# Designing a nanobody against an HNH nuclease domain-containing protein

The target was an HNH nuclease domain-containing protein from Gammaproteobacteria: MKIWKETKYEYYVVSNEGDVFNTKTETLLKLTPSKSNGYYKVTLSVKGGDSRTVEVHRLIAETFIERDESLKLVVDHIDGNPLNNHVDNLQWITQKENMAKAKNKRSWNRFTEEEKVQIIDAWNTGKYSYIGITSYFNQLWNRNTTRHSYTRIIKQA

The starting nanobody, numbered sequentially along its chain: DVQLVESGGGLVNPGGSLRLSCAASGRTSSIYTMGWFRQAPGKEREFVVAIRGDEIFADAVSLEGRFTISRDNAKNTVYLQINSLRPEDTAVYYCASSTRRNSWLPFKPGDYDYWGQGTLVTVSS

This is the structural model for those sequences.
């Protein structure tokens, strides 16, 4: 069932499905991912004529999910998809837990054994520099991985 | 015209529960939204919860999981279940209905066309 709740911001309500609605203008806010971190952000008009840009996932979690306010908490997307702001996909975690989760996610950016073989095979052809291998496989695999990561694979072979 | 009659108010100890009822009569087929408001002494009337079709509308303060709206369409009645009552829940509780079918969200008293006379809930030690 879809549930709408008033937020702490006058004129703004949110749904458990990740919607943000302005009750004064009677409009559903358009959600656009930030280029810097991929989170949805919205700009809210606040009392006194100022505006405030907030992350949608935090606004939803603050409205729907109780937390221990004595702890320094951030909002986590359980499935790892920053565009999925359904309440069931959000949870409060500590900054330490968030950093540990991000570290584990970066280790998942490691190359698979099949990918390592392909990198080593391409190097052994003699046709690529370290920069060339990095460009080729980043484009092929749609990755933004440093030259250092590729060089490490080649040197450890 | 639509008439709304609330019932179920009374005196309750802290931590107790009440179920409020709002029976609608008259041109009930025109009703689109039904909701609950409350007014504490010296305060403005505030939104509690509403139901419209398959959507629920609630404010953040009332939603510590203590206020639940339900509907019996056969009886044209909505219910407000209030659990874990606190002294700050003391108020006159009003049922309201709207016949409007636009896309606005029904969080304000001005969104409602018909009102009951209210039922008093008092929470004391």
């Amino acid at each position: 069932m879809k549930i709408w709740k008033e937020t702490k911001y006058e004129y703004y309500v949110v749904s458990n499905e990740g919607d943000v609605f302005n009750t004064k203008t009677e409009t559903l806010l358009k959600l656009t991912p930030s280029k810097s971190n991929g989170y949805y952000k919205v700009t809210l008009s606040v009392k006194g004529g100022d505006s405030r840009t907030v992350e949608v996932h935090r606004l939803i979690a603050e409205t729907f999910i109780e937390r221990d306010e004595s702890l320094k908490l951030v909002v986590d997307h359980i499935d790892g998809n920053p565009l999925n702001n359904h309440v069931d996909n959000l949870q409060w975690i500590t900054q330490k837990e968030n950093m540990a989760k991000a570290k584990n996610k970066r280790s998942w950016n490691r190359f698979t054994e099949e990918e390592k073989v392909q990198i080593i095979d391409a190097w052994n052809t003699g046709k690529y520099s370290y920069i060339g291998i990095t460009s080729y496989f980043n484009q092929l695999w749609n990755r933004n991985t440093t030259r250092h990561s590729y060089t490490r694979i080649i040197k450890q072979a | 015209d639509v008439q709304l009659v609330e019932s179920g108010g009374g005196l309750v100890n802290p931590g107790g529960s009440l179920r409020l009822s709002c029976a609608a009569s008259g041109r009930t087929s025109s009703i689109y939204t039904m909701g609950w408001f409350r007014q504490a002494p010296g305060k403005e009337r505030e939104f509690v919860v509403a139901i419209r079709g398959d959507e629920i509308f609630a404010d953040a303060v009332s939603l510590e999981g203590r206020f639940t709206i339900s509907r019996d369409n056969a009886k044209n009645t909505v219910y407000l279940q209030i659990n874990s009552l606190r002294p700050e829940d003391t108020a006159v509780y009003y049922c309201a209905s709207s016949t409007r079918r636009n896309s606005w969200l029904p969080f304000k008293p001005g969104d409602y066309d018909y009102w009951g006379q209210g039922t008093l809930v008092t929470v004391s030690s």

All structures and binding effects described here came from computation rather than experiment.

## Step 1: E55D and F107H

With E55D in CDR2 and F107H in CDR3, the nanobody was predicted to bind much more weakly. Its Glu55 had rested against target Lys2 and hydrogen-bonded to Trp4, while its Phe107 had touched Trp4, Glu6 and Val13. A shorter acid and a more polar ring may have suited these spots poorly, but no reliable complex emerged to show it.

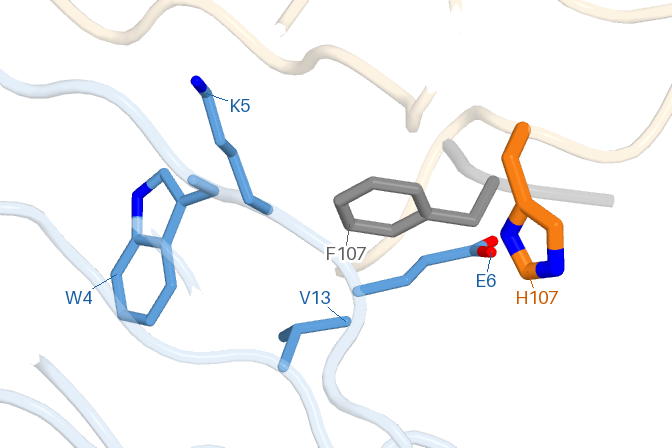
F107H near target Trp4, Lys5, Glu6 and Val13, with the old side chain gray, the new one orange and target residues blue. In every panel, a dashed line is a polar contact in that particular model; the description keeps to bonds found in a majority of the models.

## Step 2: F57I and L105I

F57I and L105I left predicted binding about the same, so the starting design stayed. Binder Ile105 kept leucine's contacts with target Trp4 and Phe21 and added Leu28. Binder Ile57 traded packing on Trp4 for packing on Met1 and a backbone hydrogen bond to Trp4. The pose shifted and binder residues 55 and 56 lost hydrogen bonds, so gains and losses may have cancelled.

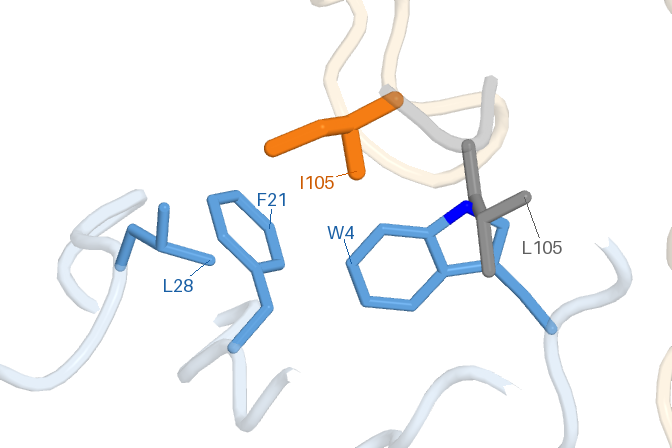
L105I near target Trp4, Phe21 and Leu28, with the old binder laid onto the new pose.

## Step 3: A58G and L105W

A58G with L105W was predicted to bind more tightly and became the best design so far. Binder Leu105 had touched target Trp4 and Phe21, whereas the broader tryptophan spanned Trp4, Lys5, Glu6, Val13 and Thr23. Its neighbor Trp104 gained packing on Trp4 and Phe21 and a backbone hydrogen bond to Glu26, while binder Phe107 lost Trp4 and Val13.

Binder Gly58 kept its backbone bond to target Trp4 but lost the one to Glu6. Wider aromatic coverage plausibly helped, although neither mutation was tested alone.

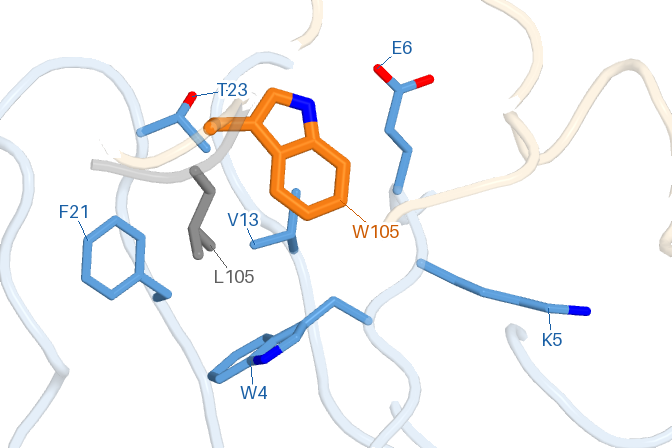
L105W among target Trp4, Lys5, Glu6, Val13, Phe21 and Thr23.

## Step 4: D54S and W104F

Adding D54S and W104F gave tighter predicted binding, and both were carried forward. Binder Phe104 kept tryptophan's packing on target Trp4 and Phe21 and the backbone bond to Glu26, but not the contact with Val13. Binder Ser54, like aspartate, only grazed Met1 and Lys2. The contacts did not explain the gain.

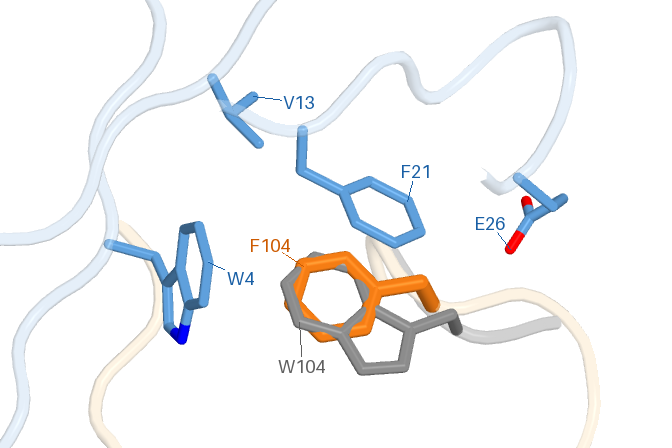
W104F beside target Trp4, Val13, Phe21 and Glu26.

## Step 5: E55N and W105S

The E55N and W105S variant was expected to bind far more weakly than the best design so far, and it had no dependable pose. Serine is too small to cover the target surface under binder Trp105, which had also hydrogen-bonded to Glu6. Asparagine lacks the length and charge of binder Glu55, which had lain beside target Lys2. Either loss could have mattered.

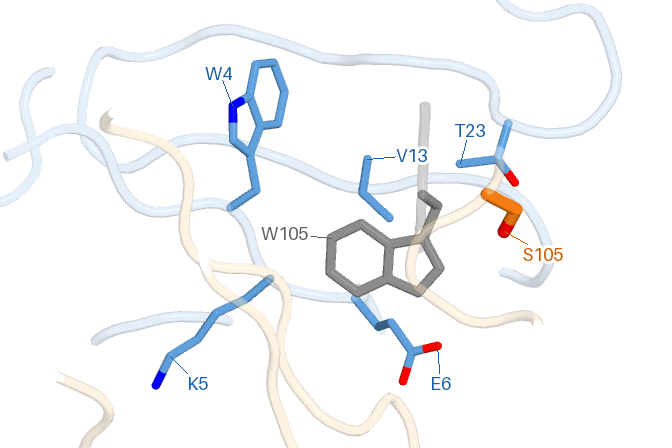
W105S near target Trp4, Lys5, Glu6, Val13 and Thr23, with the variant laid onto the earlier design's pose.

## Step 6: S54V and F57H

Predicted binding became much weaker with S54V and F57H. Binder Val54 still only brushed target Met1 and Lys2, and binder His57 still lay against Trp4, but Phe104 in CDR3 lost its backbone bond to target Glu26. Histidine may be a poorer partner for tryptophan than the more hydrophobic phenylalanine, though such modest contact changes hardly accounted for the drop.

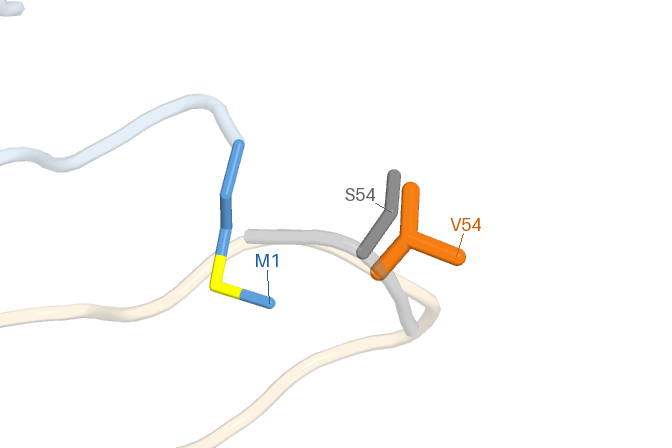
S54V beside target Met1.

## Step 7: E55V and F104V

Together, E55V and F104V were predicted to weaken binding sharply. Binder Val55 lost the hydrogen bond to target Trp4 and scarcely reached it or Lys2. Binder Val104 made no lasting contact where phenylalanine had engaged Trp4, Phe21 and Glu26. The pose moved, and binder Trp105 let go of Lys5 and Glu6. Valine was probably too short at one or both positions.

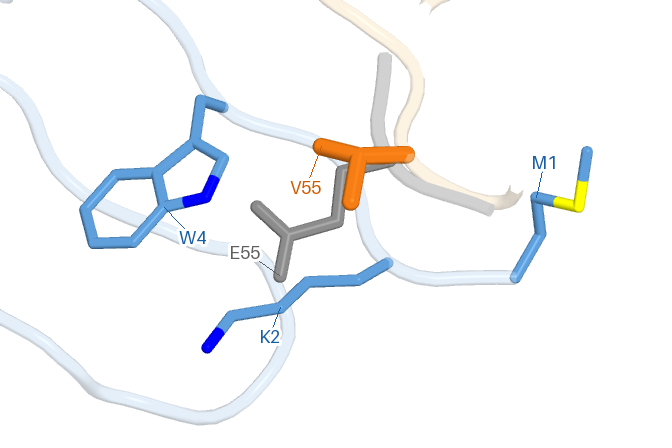
E55V near target Met1, Lys2 and Trp4.

## Step 8: N102L and F107M

The nanobody carrying N102L and F107M was predicted to bind more tightly and became the best design so far. Neither CDR3 position touched the target steadily, before or after. An effect on the loop's own shape was possible, but the contacts offered no explanation.

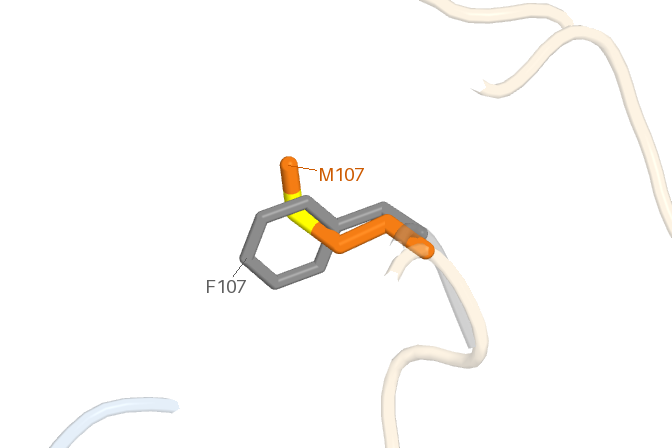
F107M, with no target residue close enough to be drawn.

## Step 9: I56L and F104Y

I56L and F104Y led to far weaker predicted binding, with no trustworthy pose. Binder Ile56 had packed against target Met1 and Ile3 while pairing its backbone with Lys2 and Trp4, and leucine favors such strand geometry less. Tyrosine at binder position 104 added a hydroxyl to a ring that had faced hydrophobic Trp4, Val13 and Phe21. Both explanations remained conjecture.

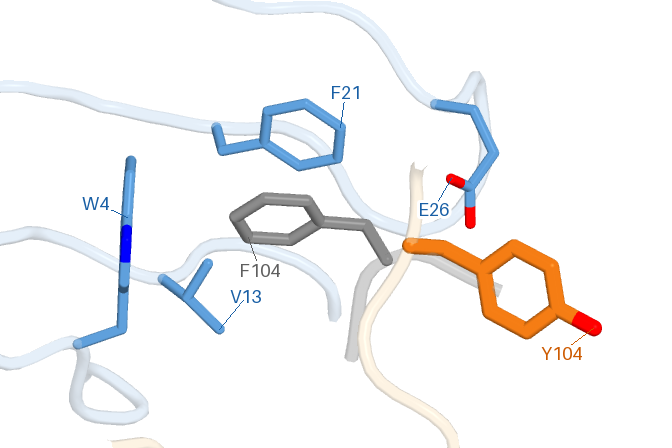
F104Y near target Trp4, Val13, Phe21 and Glu26, with the variant laid onto the earlier design's pose.

## Step 10: G58A and F104W

Restoring two starting residues, through G58A and F104W, was predicted to make binding much weaker. Binder Trp104 kept phenylalanine's contacts and added packing on target Glu26, and binder Ala58 added packing on Lys5. However, framework Val61 lost its backbone bond and packing with target Glu6, and binder Asp59 came close to that same negative charge. The alanine methyl may have displaced this stretch of the binder. Extra packing did not guarantee a better prediction.

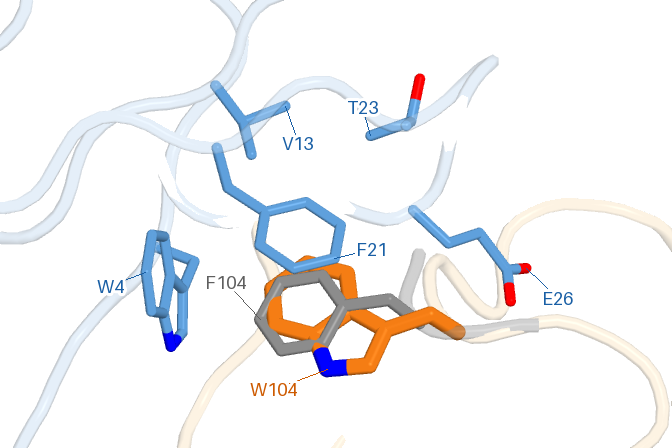
F104W among target Trp4, Val13, Phe21, Thr23 and Glu26.

## Step 11: I56L and W105L

With I56L and W105L, the design was expected to bind much more weakly. Binder Leu56 preserved isoleucine's contacts, but binder Leu105 covered target Trp4, Val13 and Phe21 while giving up Lys5, Glu6 and Thr23. In the shifted pose, binder Val61 lost Glu6 and Phe104 lost Trp4. The contacts pointed more toward position 105, without clearing position 56.

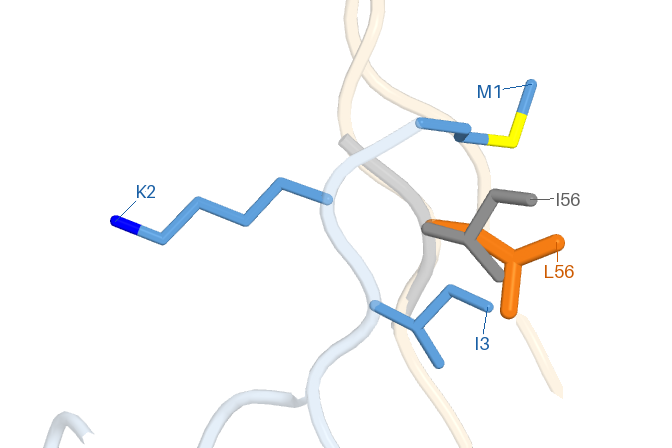
I56L beside target Met1, Lys2 and Ile3.

## Step 12: F104L and W105L

Far weaker binding was predicted for F104L with W105L. Binder Leu104 lost the aromatic ring's contacts and only skimmed target Glu26, and Leu105 again missed Lys5, Glu6 and Thr23. Binder Ser54 gained a backbone bond to Lys2, but Val61 lost its bond to Glu6. Leucines were hydrophobic but apparently too small to replace both rings.

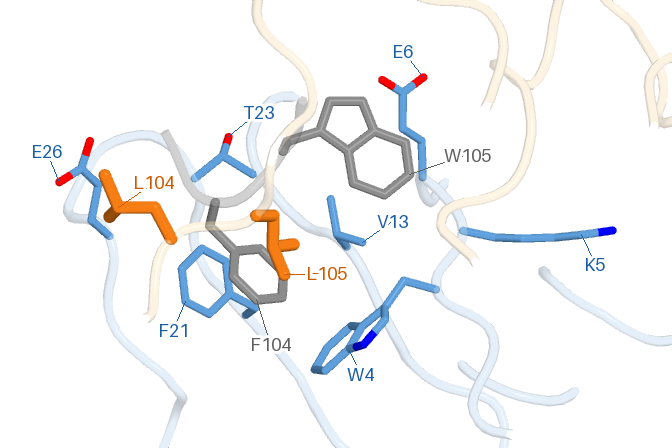
F104L and W105L near target Trp4, Lys5, Glu6, Val13, Phe21, Thr23 and Glu26.

## Step 13: E55M and F104W

E55M combined with F104W was predicted to bind far more weakly, in an altered pose. Binder Met55 lost glutamate's hydrogen bond to target Trp4 and made only glancing contact with Met1, Lys2 and Trp4, suggesting that length could not substitute for a carboxylate. Binder Trp104 retained Trp4, Phe21 and the backbone bond to Glu26 but lost Val13, and may also have contributed.

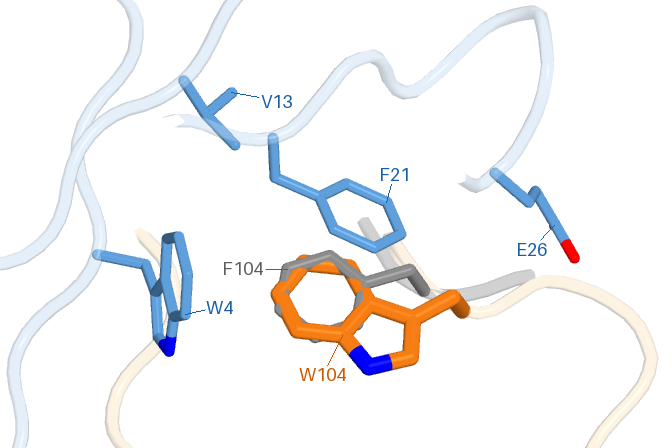
F104W beside target Trp4, Val13, Phe21 and Glu26.

## Step 14: S54M and F57I

S54M and F57I produced much weaker predicted binding. Binder Met54 stayed at the fringe of target Met1 and Lys2, and binder Ile57 still packed on Trp4, so the contacts left the loss unexplained. F57I had been tolerated in step 2, but with a different partner mutation and an earlier design.

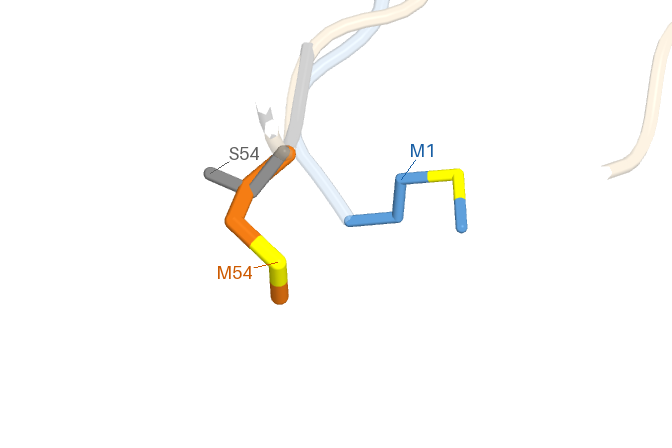
S54M beside target Met1.

## Step 15: E55D and S103G

The pair E55D and S103G was expected to weaken binding greatly. Binder Asp55 kept the charge and still touched target Trp4, but lost the hydrogen bond to it and the packing on Lys2, suggesting that reach mattered too. Binder Val61 also lost its backbone bond to Glu6. Binder Gly103, like serine, hardly met target Glu26, though it might have loosened CDR3.

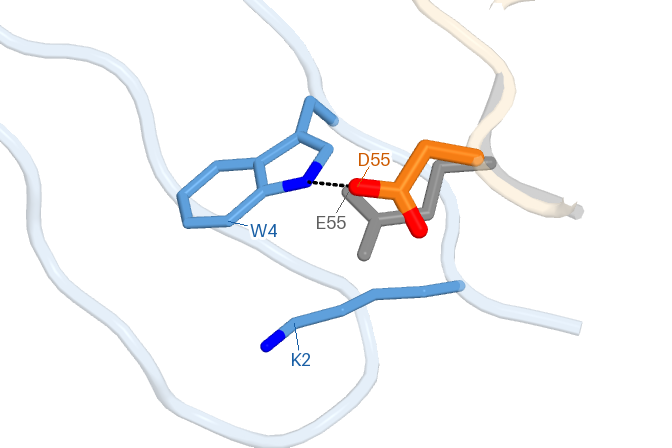
E55D near target Lys2 and Trp4.

## Step 16: G58K and D59F

After G58K and D59F, the nanobody was predicted to bind far more weakly, and no convincing complex was found. Binder Gly58 had bonded through its backbone to target Trp4, and binder Asp59 had only grazed Lys5. Bulky side chains may have crowded this pairing, and the new lysine might have been repelled by target Lys5.

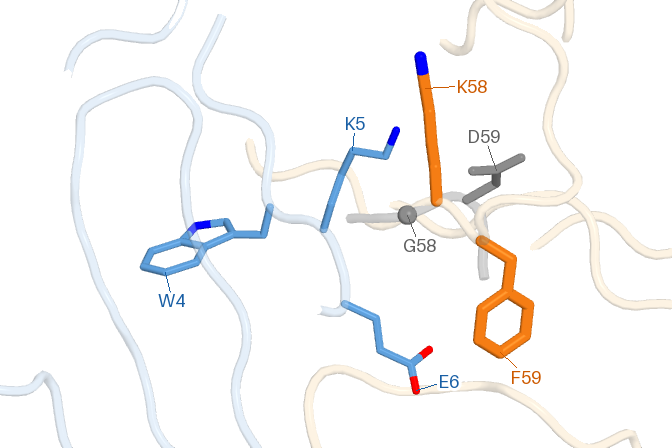
G58K and D59F near target Trp4, Lys5 and Glu6, in close-up.

## What this target wants from a binder

The best design overall came from step 8 and carried D54S, A58G, N102L, W104F, L105W and F107M. It was predicted to bind much more tightly than the starting nanobody, with a confidently modelled interface.

Its sequence: DVQLVESGGGLVNPGGSLRLSCAASGRTSSIYTMGWFRQAPGKEREFVVAIRGSEIFGDAVSLEGRFTISRDNAKNTVYLQINSLRPEDTAVYYCASSTRRLSFWPMKPGDYDYWGQGTLVTVSS

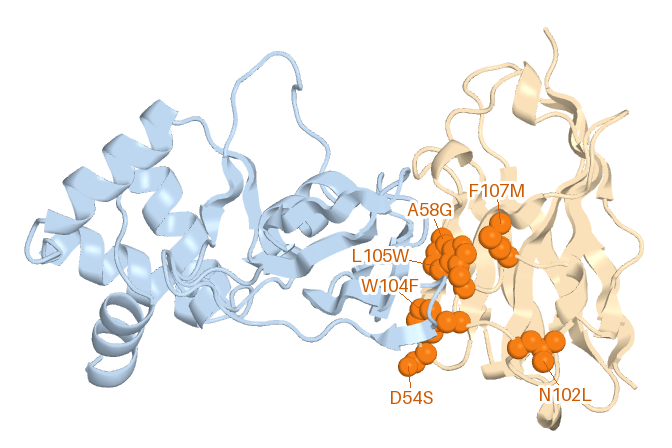
The final complex, with the target pale blue, the binder pale orange and side chains that differ from the start as orange spheres.

The predictions favored a binder built around target Trp4. CDR2 paired with the target's first strand, with Ile56 bonding through its backbone to Lys2 and Trp4, and Gly58 to Trp4. Framework Val61 continued the contact at Glu6. Alongside this pairing, the favored binder side chains were a long acid at 55, a branched hydrophobic residue at 56, phenylalanine at 57 and glycine at 58.

In CDR3, the predictions favored adjacent aromatic rings: Phe104 against target Trp4, Val13 and Phe21, with its backbone bonded to Glu26, and Trp105 across Trp4, Lys5, Glu6, Val13 and Thr23. Binder Ser54, Leu102 and Met107 accompanied gains without a clear role in contact.

The predictions disfavored variants that replaced Glu55 or Ile56, shrank Trp105, swapped Phe104 for anything else tried, enlarged Gly58 or put a hydrophobic residue at 54. Because all mutations came in pairs, these preferences were inferred from patterns across steps rather than from any isolated change.